# A minibinder against a Bacillaceae Fic family protein

The binder covered a mostly helical surface of a Fic family protein from Bacillaceae, together with an adjoining loop. This surface combined aromatic and aliphatic side chains with polar and charged ones. Computation supplied both the structures and the verdicts on whether a mutation strengthened, weakened or maintained binding; nothing was measured.

Target sequence: MQEQINQLFEWYERNKDSLHPIALASHFHFRLVYIHPFADGNGRTARLVMNLILMQHGYPPAIIKAAPEHRLRYYGTLEKASIEGDIEPFVTLVADCVEESLQQYLQGLGIDKQGDDE

Starting binder, with three helices: QYKEILAKQFLEDDDMEDFVKDLPFVFEILEELSKVNPKSKELIRSFFRLFRYVYEEYLRRKKQ

Here is the predicted structure of the unmutated complex.
């Protein structure tokens, strides 16, 4: 059993009721990548489990867009958390992505009402 | 529902074959972790179900 992964899950249980779900999921993502438990796919796995946590708390998923500017911000904020201990830019990035996803859902609902008699 | 959305996003990456090699090991870790960390069992089970769903979906797509 890898002790670092056990400590991550214990951290989650200690903080799940006191941290905002976006911060909770962002911290989980960062710590998983930092532990680096897999040969490959640590970032993809971290994004997958981050979004599971978000959706379990009622949020839409945070989508990191493929365009270079978005990827550079993603990696840059994670690097800042690792090197400087300042995770807040990464938390802000995740919050922005969640807000964008929420806005897309709300826009879809508005578009779907064009033919409605009610 | 969210499992299908998350699995779709996950399976579109081009390094899938190397990551899937680690999944049986991940399942073993999660199972052992649930025995020694009972406070986290709901989250661990959620991860287990999600990763199992993704692995089964990967296998279905590979056979098509």
């Amino acid at each position: 059993m890898q002790e670092q992964i056990n400590q991550l899950f214990e951290w989650y249980e200690r903080n799940k009721d006191s941290l905002h779900p976006i911060a909770l999921a962002s911290h989980f993502h960062f710590r998983l990548v930092y532990i680096h438990p897999f040969a490959d796919g640590n970032g993809r796995t971290a994004r997958l489990v981050m979004n599971l946590i978000l959706m379990q708390h009622g949020y839409p998923p945070a989508i990191i867009k493929a365009a270079p500017e978005h990827r550079l911000r993603y990696y840059g904020t994670l690097e800042k958390a690792s090197i400087e201990g300042d995770i807040e830019p990464f938390v802000t990035l995740v919050a922005d992505c969640v807000e964008e996803s929420l806005q897309q859902y709300l826009q879809g609902l508005g578009i779907d009402k064009q033919g409605d008699d009610e | 529902q969210y499992k299908e959305i998350l699995a779709k996003q996950f399976l579109e990456d081009d390094d899938m074959e190397d990551f899937v090699k680690d999944l049986p090991f991940v399942f073993e870790i999660l199972e052992e972790l649930s025995k020694v960390n009972p406070k986290s069992k709901e989250l661990i089970r959620s991860f287990f179900r999600l990763f199992r769903y993704v692995y089964e979906e990967y296998l279905r797509r590979k056979k098509q």

Mutations always refer to the binder, and target residues are labelled as such.

## Helix 3 and the surface near target F9

The first candidate carried L43→F, replacing a helix 3 leucine that lay against target F9 and Y12. It was predicted to bind more weakly than the starting design and was dropped. No reliable binding pose emerged, leaving the cause unclear.

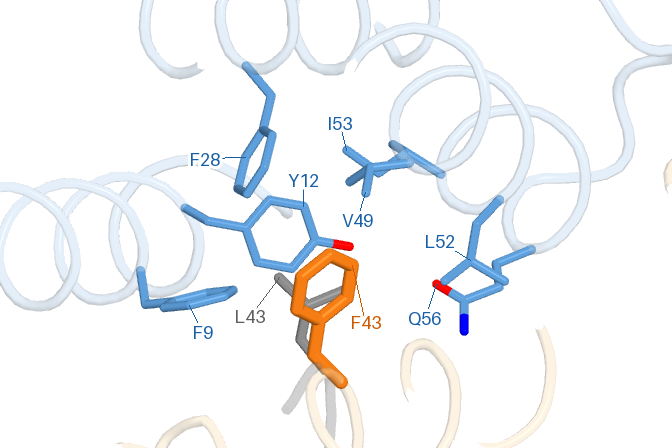
L43→F near target F9, Y12 and F28, with the old side chain in gray, the new one in orange and target residues in blue. Dashes in these pictures mark polar contacts in a single prediction; some don't hold up in repeat predictions, and the text doesn't count them.

K3→Y/L43→F repeated that mutation and also replaced a helix 1 lysine with no steady target contact. The pair was predicted to be helpful and became the best design so far. Y3 met target L52, F43 reached target F28 and I53 as well as F9 and Y12, and binder Y2 gained target Q56. Since L43→F alone had lost ground, the tyrosine made the difference here, perhaps by anchoring helix 1 on a nonpolar surface.

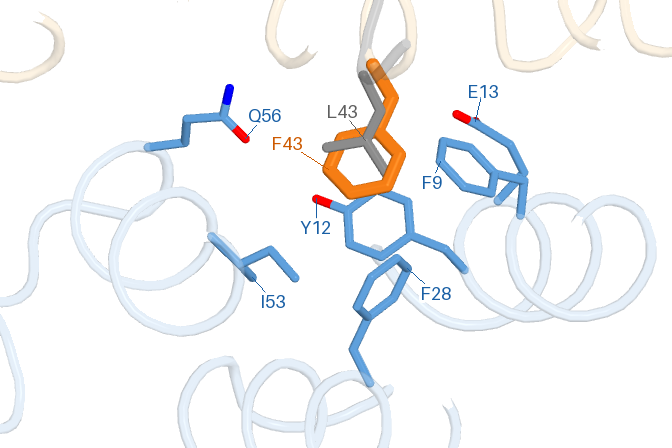
L43→F among target F9, Y12, F28 and I53.

S46→D replaced a serine that hydrogen-bonded to target Q56. Much weaker binding was predicted, with no dependable pose, and serine stayed. Aspartate may have disrupted that bond while placing a charge close to the nonpolar target L52.

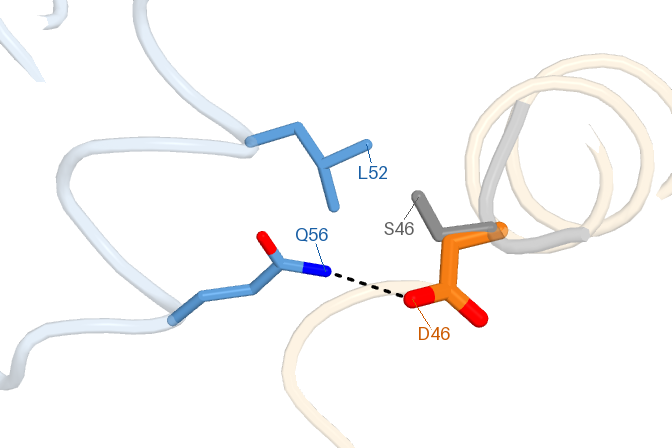
S46→D beside target L52 and Q56.

## Target F38 and the central helix

E17→D/V26→M changed two helix 2 residues: E17 had no lasting target contact, while V26 rested on target F38 in the loop. This candidate was predicted to be harmful and was set aside. M26 still touched target F38 and D17 found no partner, so the contacts did not explain the loss.

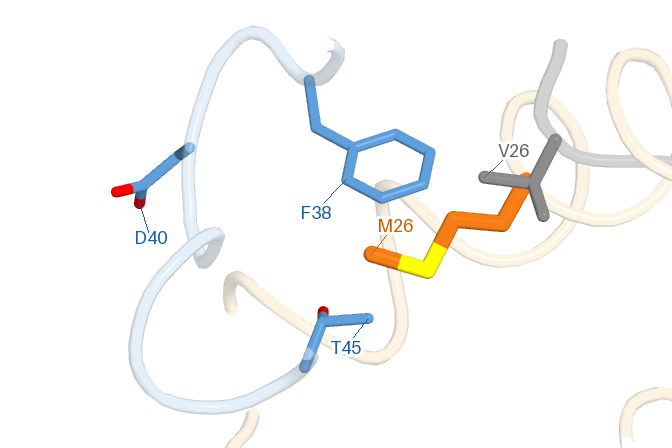
V26→M with target F38, D40 and T45.

F51→W enlarged a helix 3 ring that sat against target L48. The mutation was predicted to be very harmful and was discarded. The complex could not be modelled with confidence, but the larger indole probably fitted poorly against the target's central helix.

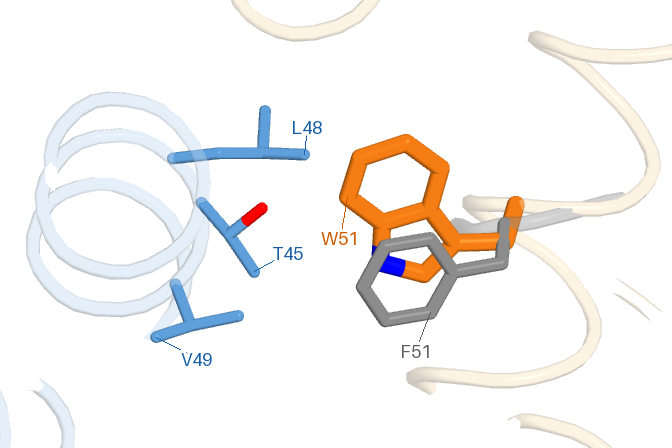
F51→W, overlaid on the earlier design's pose, near target T45, L48 and V49.

Y2→M/F10→V/F43→I/F47→L exchanged aromatic residues for smaller or more flexible ones. Y2 had touched target L52, M55 and Q56; F10, target R44 and L48; F43, target F9, Y12, F28 and I53; and F47, target F9, F28, V49 and L52. The candidate was predicted to bind more tightly and took over as the best design so far.

M2 kept the tyrosine's partners, V10 kept only target L48, I43 kept target F9 and Y12, and L47 lost only target F28. Binder Y3 left target L52, but binder I5, Q9 and F19 gained target M55, P61 and L48, respectively. Less bulk may have let the helices settle differently, though no single mutation could be credited.

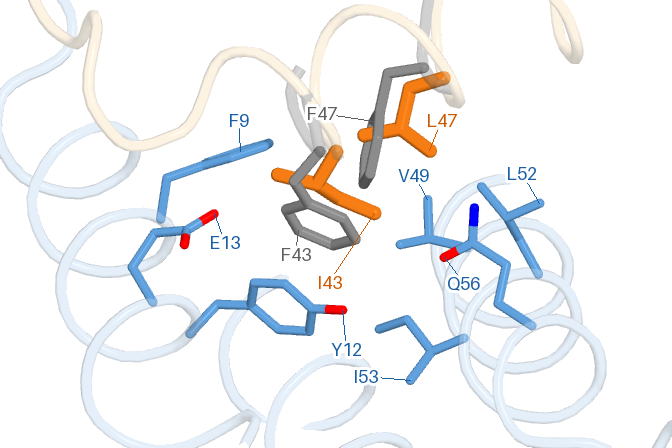
F43→I/F47→L facing target F9, Y12, V49 and L52.

F25→K replaced a helix 2 phenylalanine that leaned on target F38. Tighter binding was predicted, and the lysine was carried forward. K25 still lay against target F38, so the contacts offered no clear explanation. Lysine can lay its hydrocarbon stem on a ring while keeping its charge in water, which may have suited this spot.

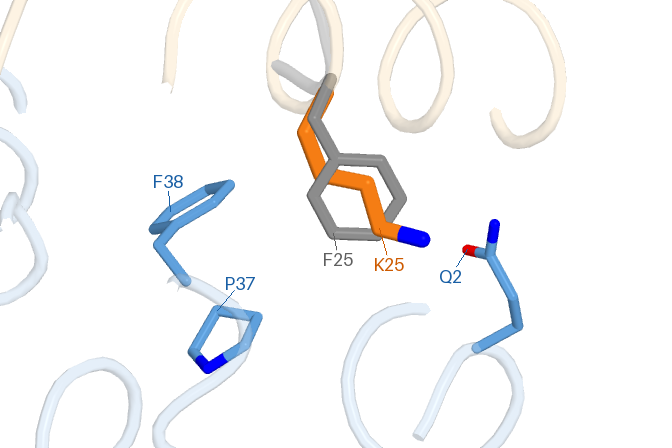
F25→K next to target P37 and F38.

## The target's first helix and the contacts of binder helix 1

In L33→F/I44→L/F51→K, the original L33 touched target I5, N6 and F9, I44 touched target F9, and F51 covered target T45, L48 and V49. The combination was predicted to be strongly harmful and was not kept. It gave no credible pose. Lysine on a largely nonpolar patch was a plausible cause, as was crowding near target F9.

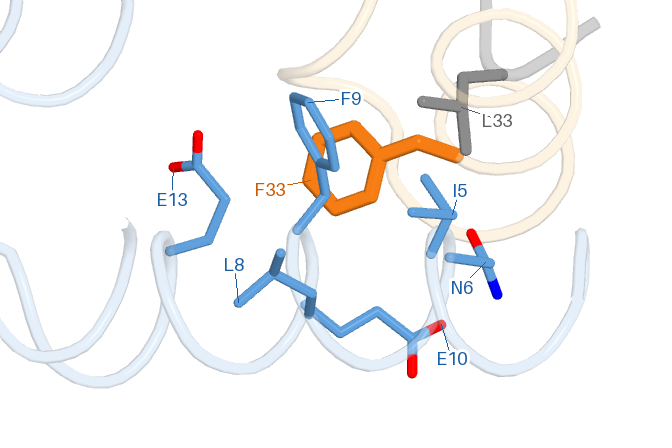
L33→F, superimposed on the earlier design's pose, with target I5, N6 and F9.

Q9→F/L47→A altered a glutamine lying against target I63 and a leucine contacting target F9, V49 and L52. Binding was predicted to be far weaker, so both original residues remained. No pose was trustworthy. Alanine may have left a cavity in the middle of the interface, although the added ring could also have interfered.

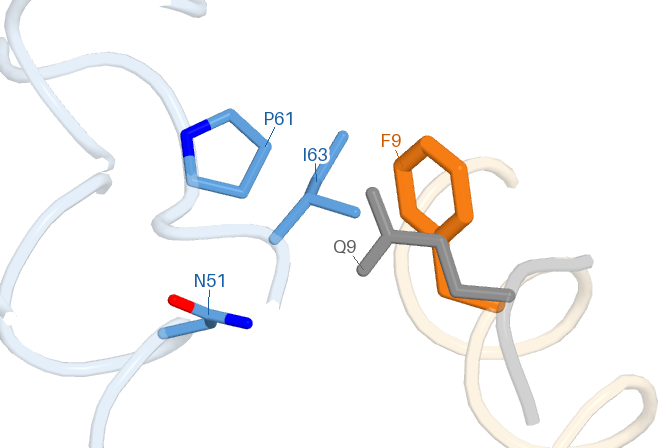
Q9→F, placed on the earlier design's pose, near target N51, P61 and I63.

Next came V10→G/S40→A/I43→F. V10 had touched target L48, and I43 target F9 and Y12. The loop residue S40 lay against target F9 and E13 and hydrogen-bonded to the backbone of the former. Together the mutations were predicted to be helpful, making this the best design so far.

G10 formed a backbone hydrogen bond to target R44, A40 kept the serine's packing without its hydrogen bond, and F43 again reached target F28 and I53. Binder Y3 returned to target L52, while binder I5 left target M55. Fuller packing at position 43 and a closer backbone approach at position 10 may both have contributed.

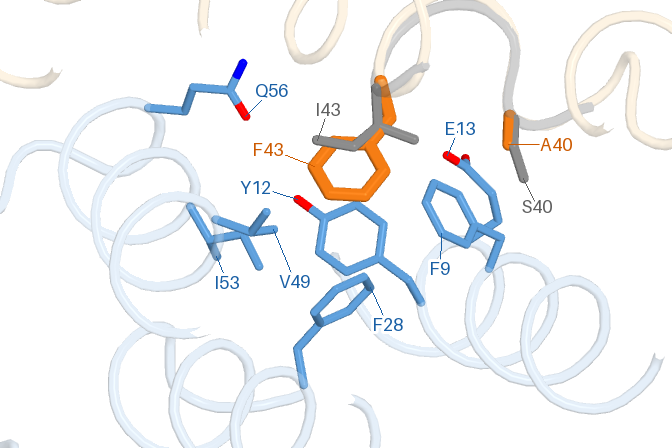
I43→F/S40→A with target F9, Y12, E13 and F28.

## Helix 2 along the target loop, and the surrounding helical face

I29→K/K41→R/S46→D involved an isoleucine resting on target F38, a lysine without a steady target contact, and the serine bonded to target Q56. This candidate was predicted to bind much more weakly and was dropped, with its pose unresolved. S46→D had already been damaging alone and may have been enough to explain the result.

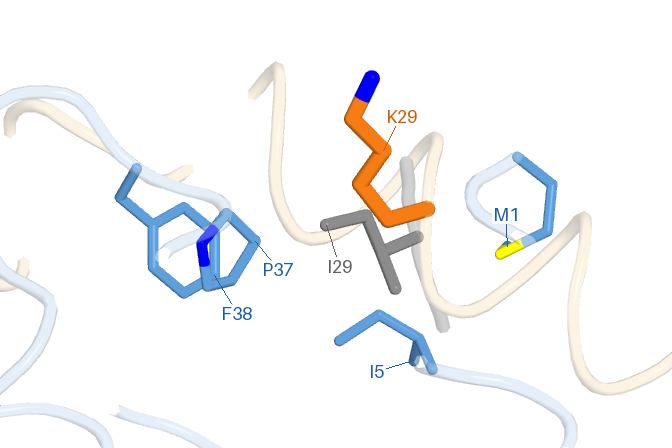
I29→K, overlaid on the earlier design's pose, near target M1, I5, P37 and F38.

I29→K was then tried by itself, changing only that neighbor of target F38. It was predicted to be very harmful, gave no reliable pose and was discarded. Position 29 apparently needed compact nonpolar packing that lysine could not supply, even though lysine had suited position 25 beside the same ring.

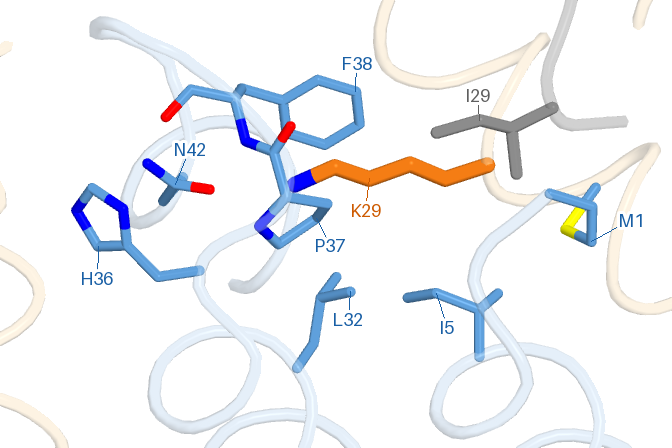
I29→K, set onto the earlier design's pose, with target I5, L32, H36 and F38.

M2→F/D13→A/N37→E/F51→L spanned the interface. M2 had contacted target L52, M55 and Q56, D13 formed a salt bridge with target R44, N37 hydrogen-bonded to target N6, and F51 lay on target T45, L48 and V49. A large loss of binding was predicted, and none of the mutations was retained. The pose was uncertain. Alanine could not maintain the salt bridge, but that was only one possible cause.

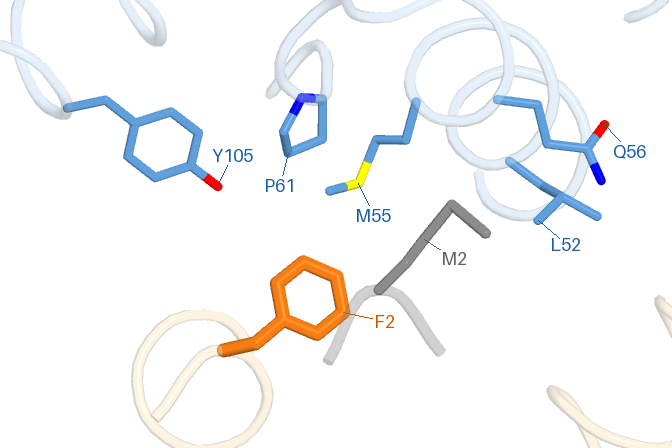
M2→F, superimposed on the earlier design's pose, beside target L52, M55 and Q56.

In Q9→E/S46→E/L47→V/F51→L, Q9 had only grazed target P61 and I63, and S46 was bonded to target Q56. L47 touched target F9, V49 and L52, and F51 touched target T45, L48 and V49. The set was predicted to be harmful and was not adopted.

E9 formed a salt bridge with target R47, but E46 lay on target L52 without the serine's hydrogen bond, V47 lost target L52, and L51 only brushed target T45 and L48. Binder I5, M16 and F19 gained contacts, whereas Y3, D22 and K25 lost some. Thinner central packing probably outweighed the gains.

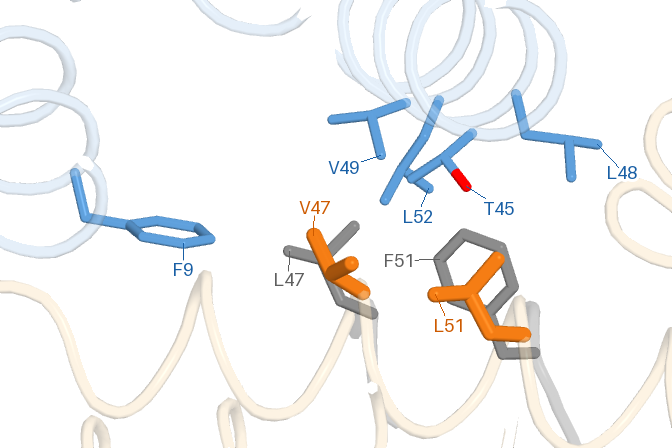
L47→V/F51→L against target F9, T45, L48, V49 and L52.

V26→M/I29→K changed two residues that both rested on target F38. Far weaker binding was predicted, leaving the best design so far unchanged. M26 stayed on the ring, but K29 merely grazed target Q2. Binder D22 and K25 also left target F38, and D22 lost its hydrogen bond to the backbone of target G41. This suggested that helix 2 had loosened from the loop, consistent with the effect of I29→K alone.

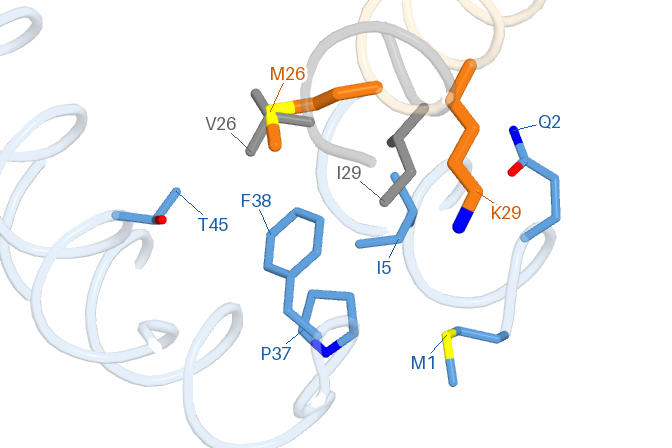
I29→K/V26→M with target Q2, P37 and F38.

## Helices 2 and 3 across the middle of the site

F19→Y/K25→R/I44→K/L47→P replaced residues that all touched the target. F19 lay on target R44, T45 and L48, K25 on target F38, I44 on target F9, and L47 on target F9, V49 and L52. The candidate was predicted to be severely harmful and was abandoned, with no convincing pose. Proline may have distorted helix 3, and lysine at position 44 brought charge to a nonpolar contact.

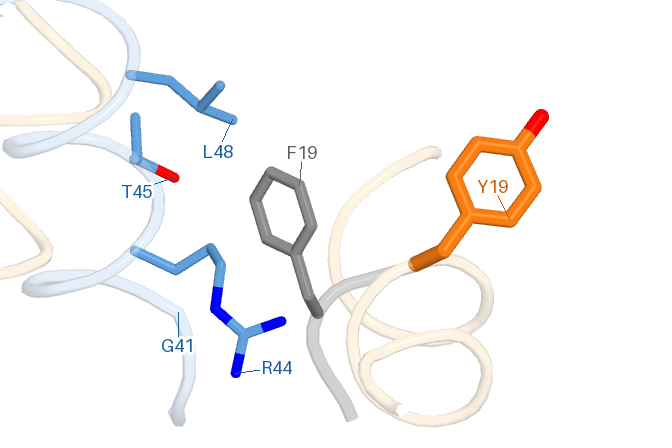
F19→Y, placed on the earlier design's pose, near target G41, R44, T45 and L48.

In G10→S/I44→T/S46→D/V54→A, G10 had made the backbone hydrogen bond to target R44, I44 touched target F9, S46 was bonded to target Q56, and V54 lightly contacted target L48. It was predicted to bind much more weakly and was not carried forward. No firm pose was found, and the presence of S46→D made the other mutations hard to judge.

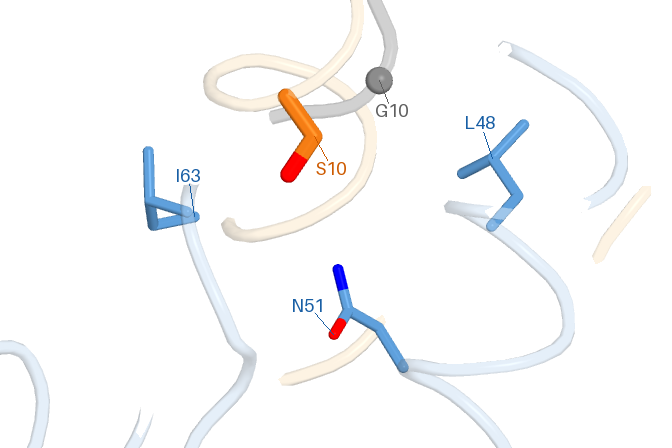
G10→S, overlaid on the earlier design's pose, with target L48, N51 and I63.

## The whole interface

The best design overall came from the V10→G/S40→A/I43→F candidate. Relative to the start, it carried Y2→M/K3→Y/F10→G/F25→K/S40→A/L43→F/F47→L. It was predicted to bind far more tightly, and its interface was modelled with confidence.

Final sequence: QMYEILAKQGLEDDDMEDFVKDLPKVFEILEELSKVNPKAKEFIRSLFRLFRYVYEEYLRRKKQ

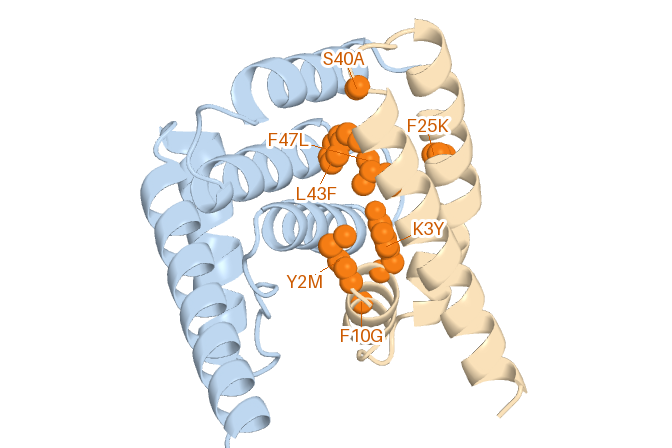
The final complex, with the target in pale blue, the binder in pale orange and side chains that differ from the start as orange spheres.

The predictions favored a fitted nonpolar center. Binder L33, F43, I44 and L47 surrounded target F9, while F19, L50 and F51 covered target L48 and its neighbors. M2, Y3 and L6 met target L52. Phenylalanine at position 43 was favored only alongside other mutations, and at position 51 it fared better than tryptophan. At target F38, the predictions favored nonpolar I29, with V26 beside it and lysine rather than phenylalanine at position 25.

Polar contacts bordered this center. Binder D13 and D15 formed salt bridges with target R44, which also bonded to the backbone of G10. D22 bonded to the backbone of target D40 and G41, N37 to target N6, and the small, neutral S46 to target Q56.

The clearest mutations to avoid, each predicted to be very harmful alone, were S46→D, I29→K and F51→W. The predictions also disfavored shrinking L47 or F51, making position 44 polar, and putting proline in helix 3, although those changes were tested only in combinations.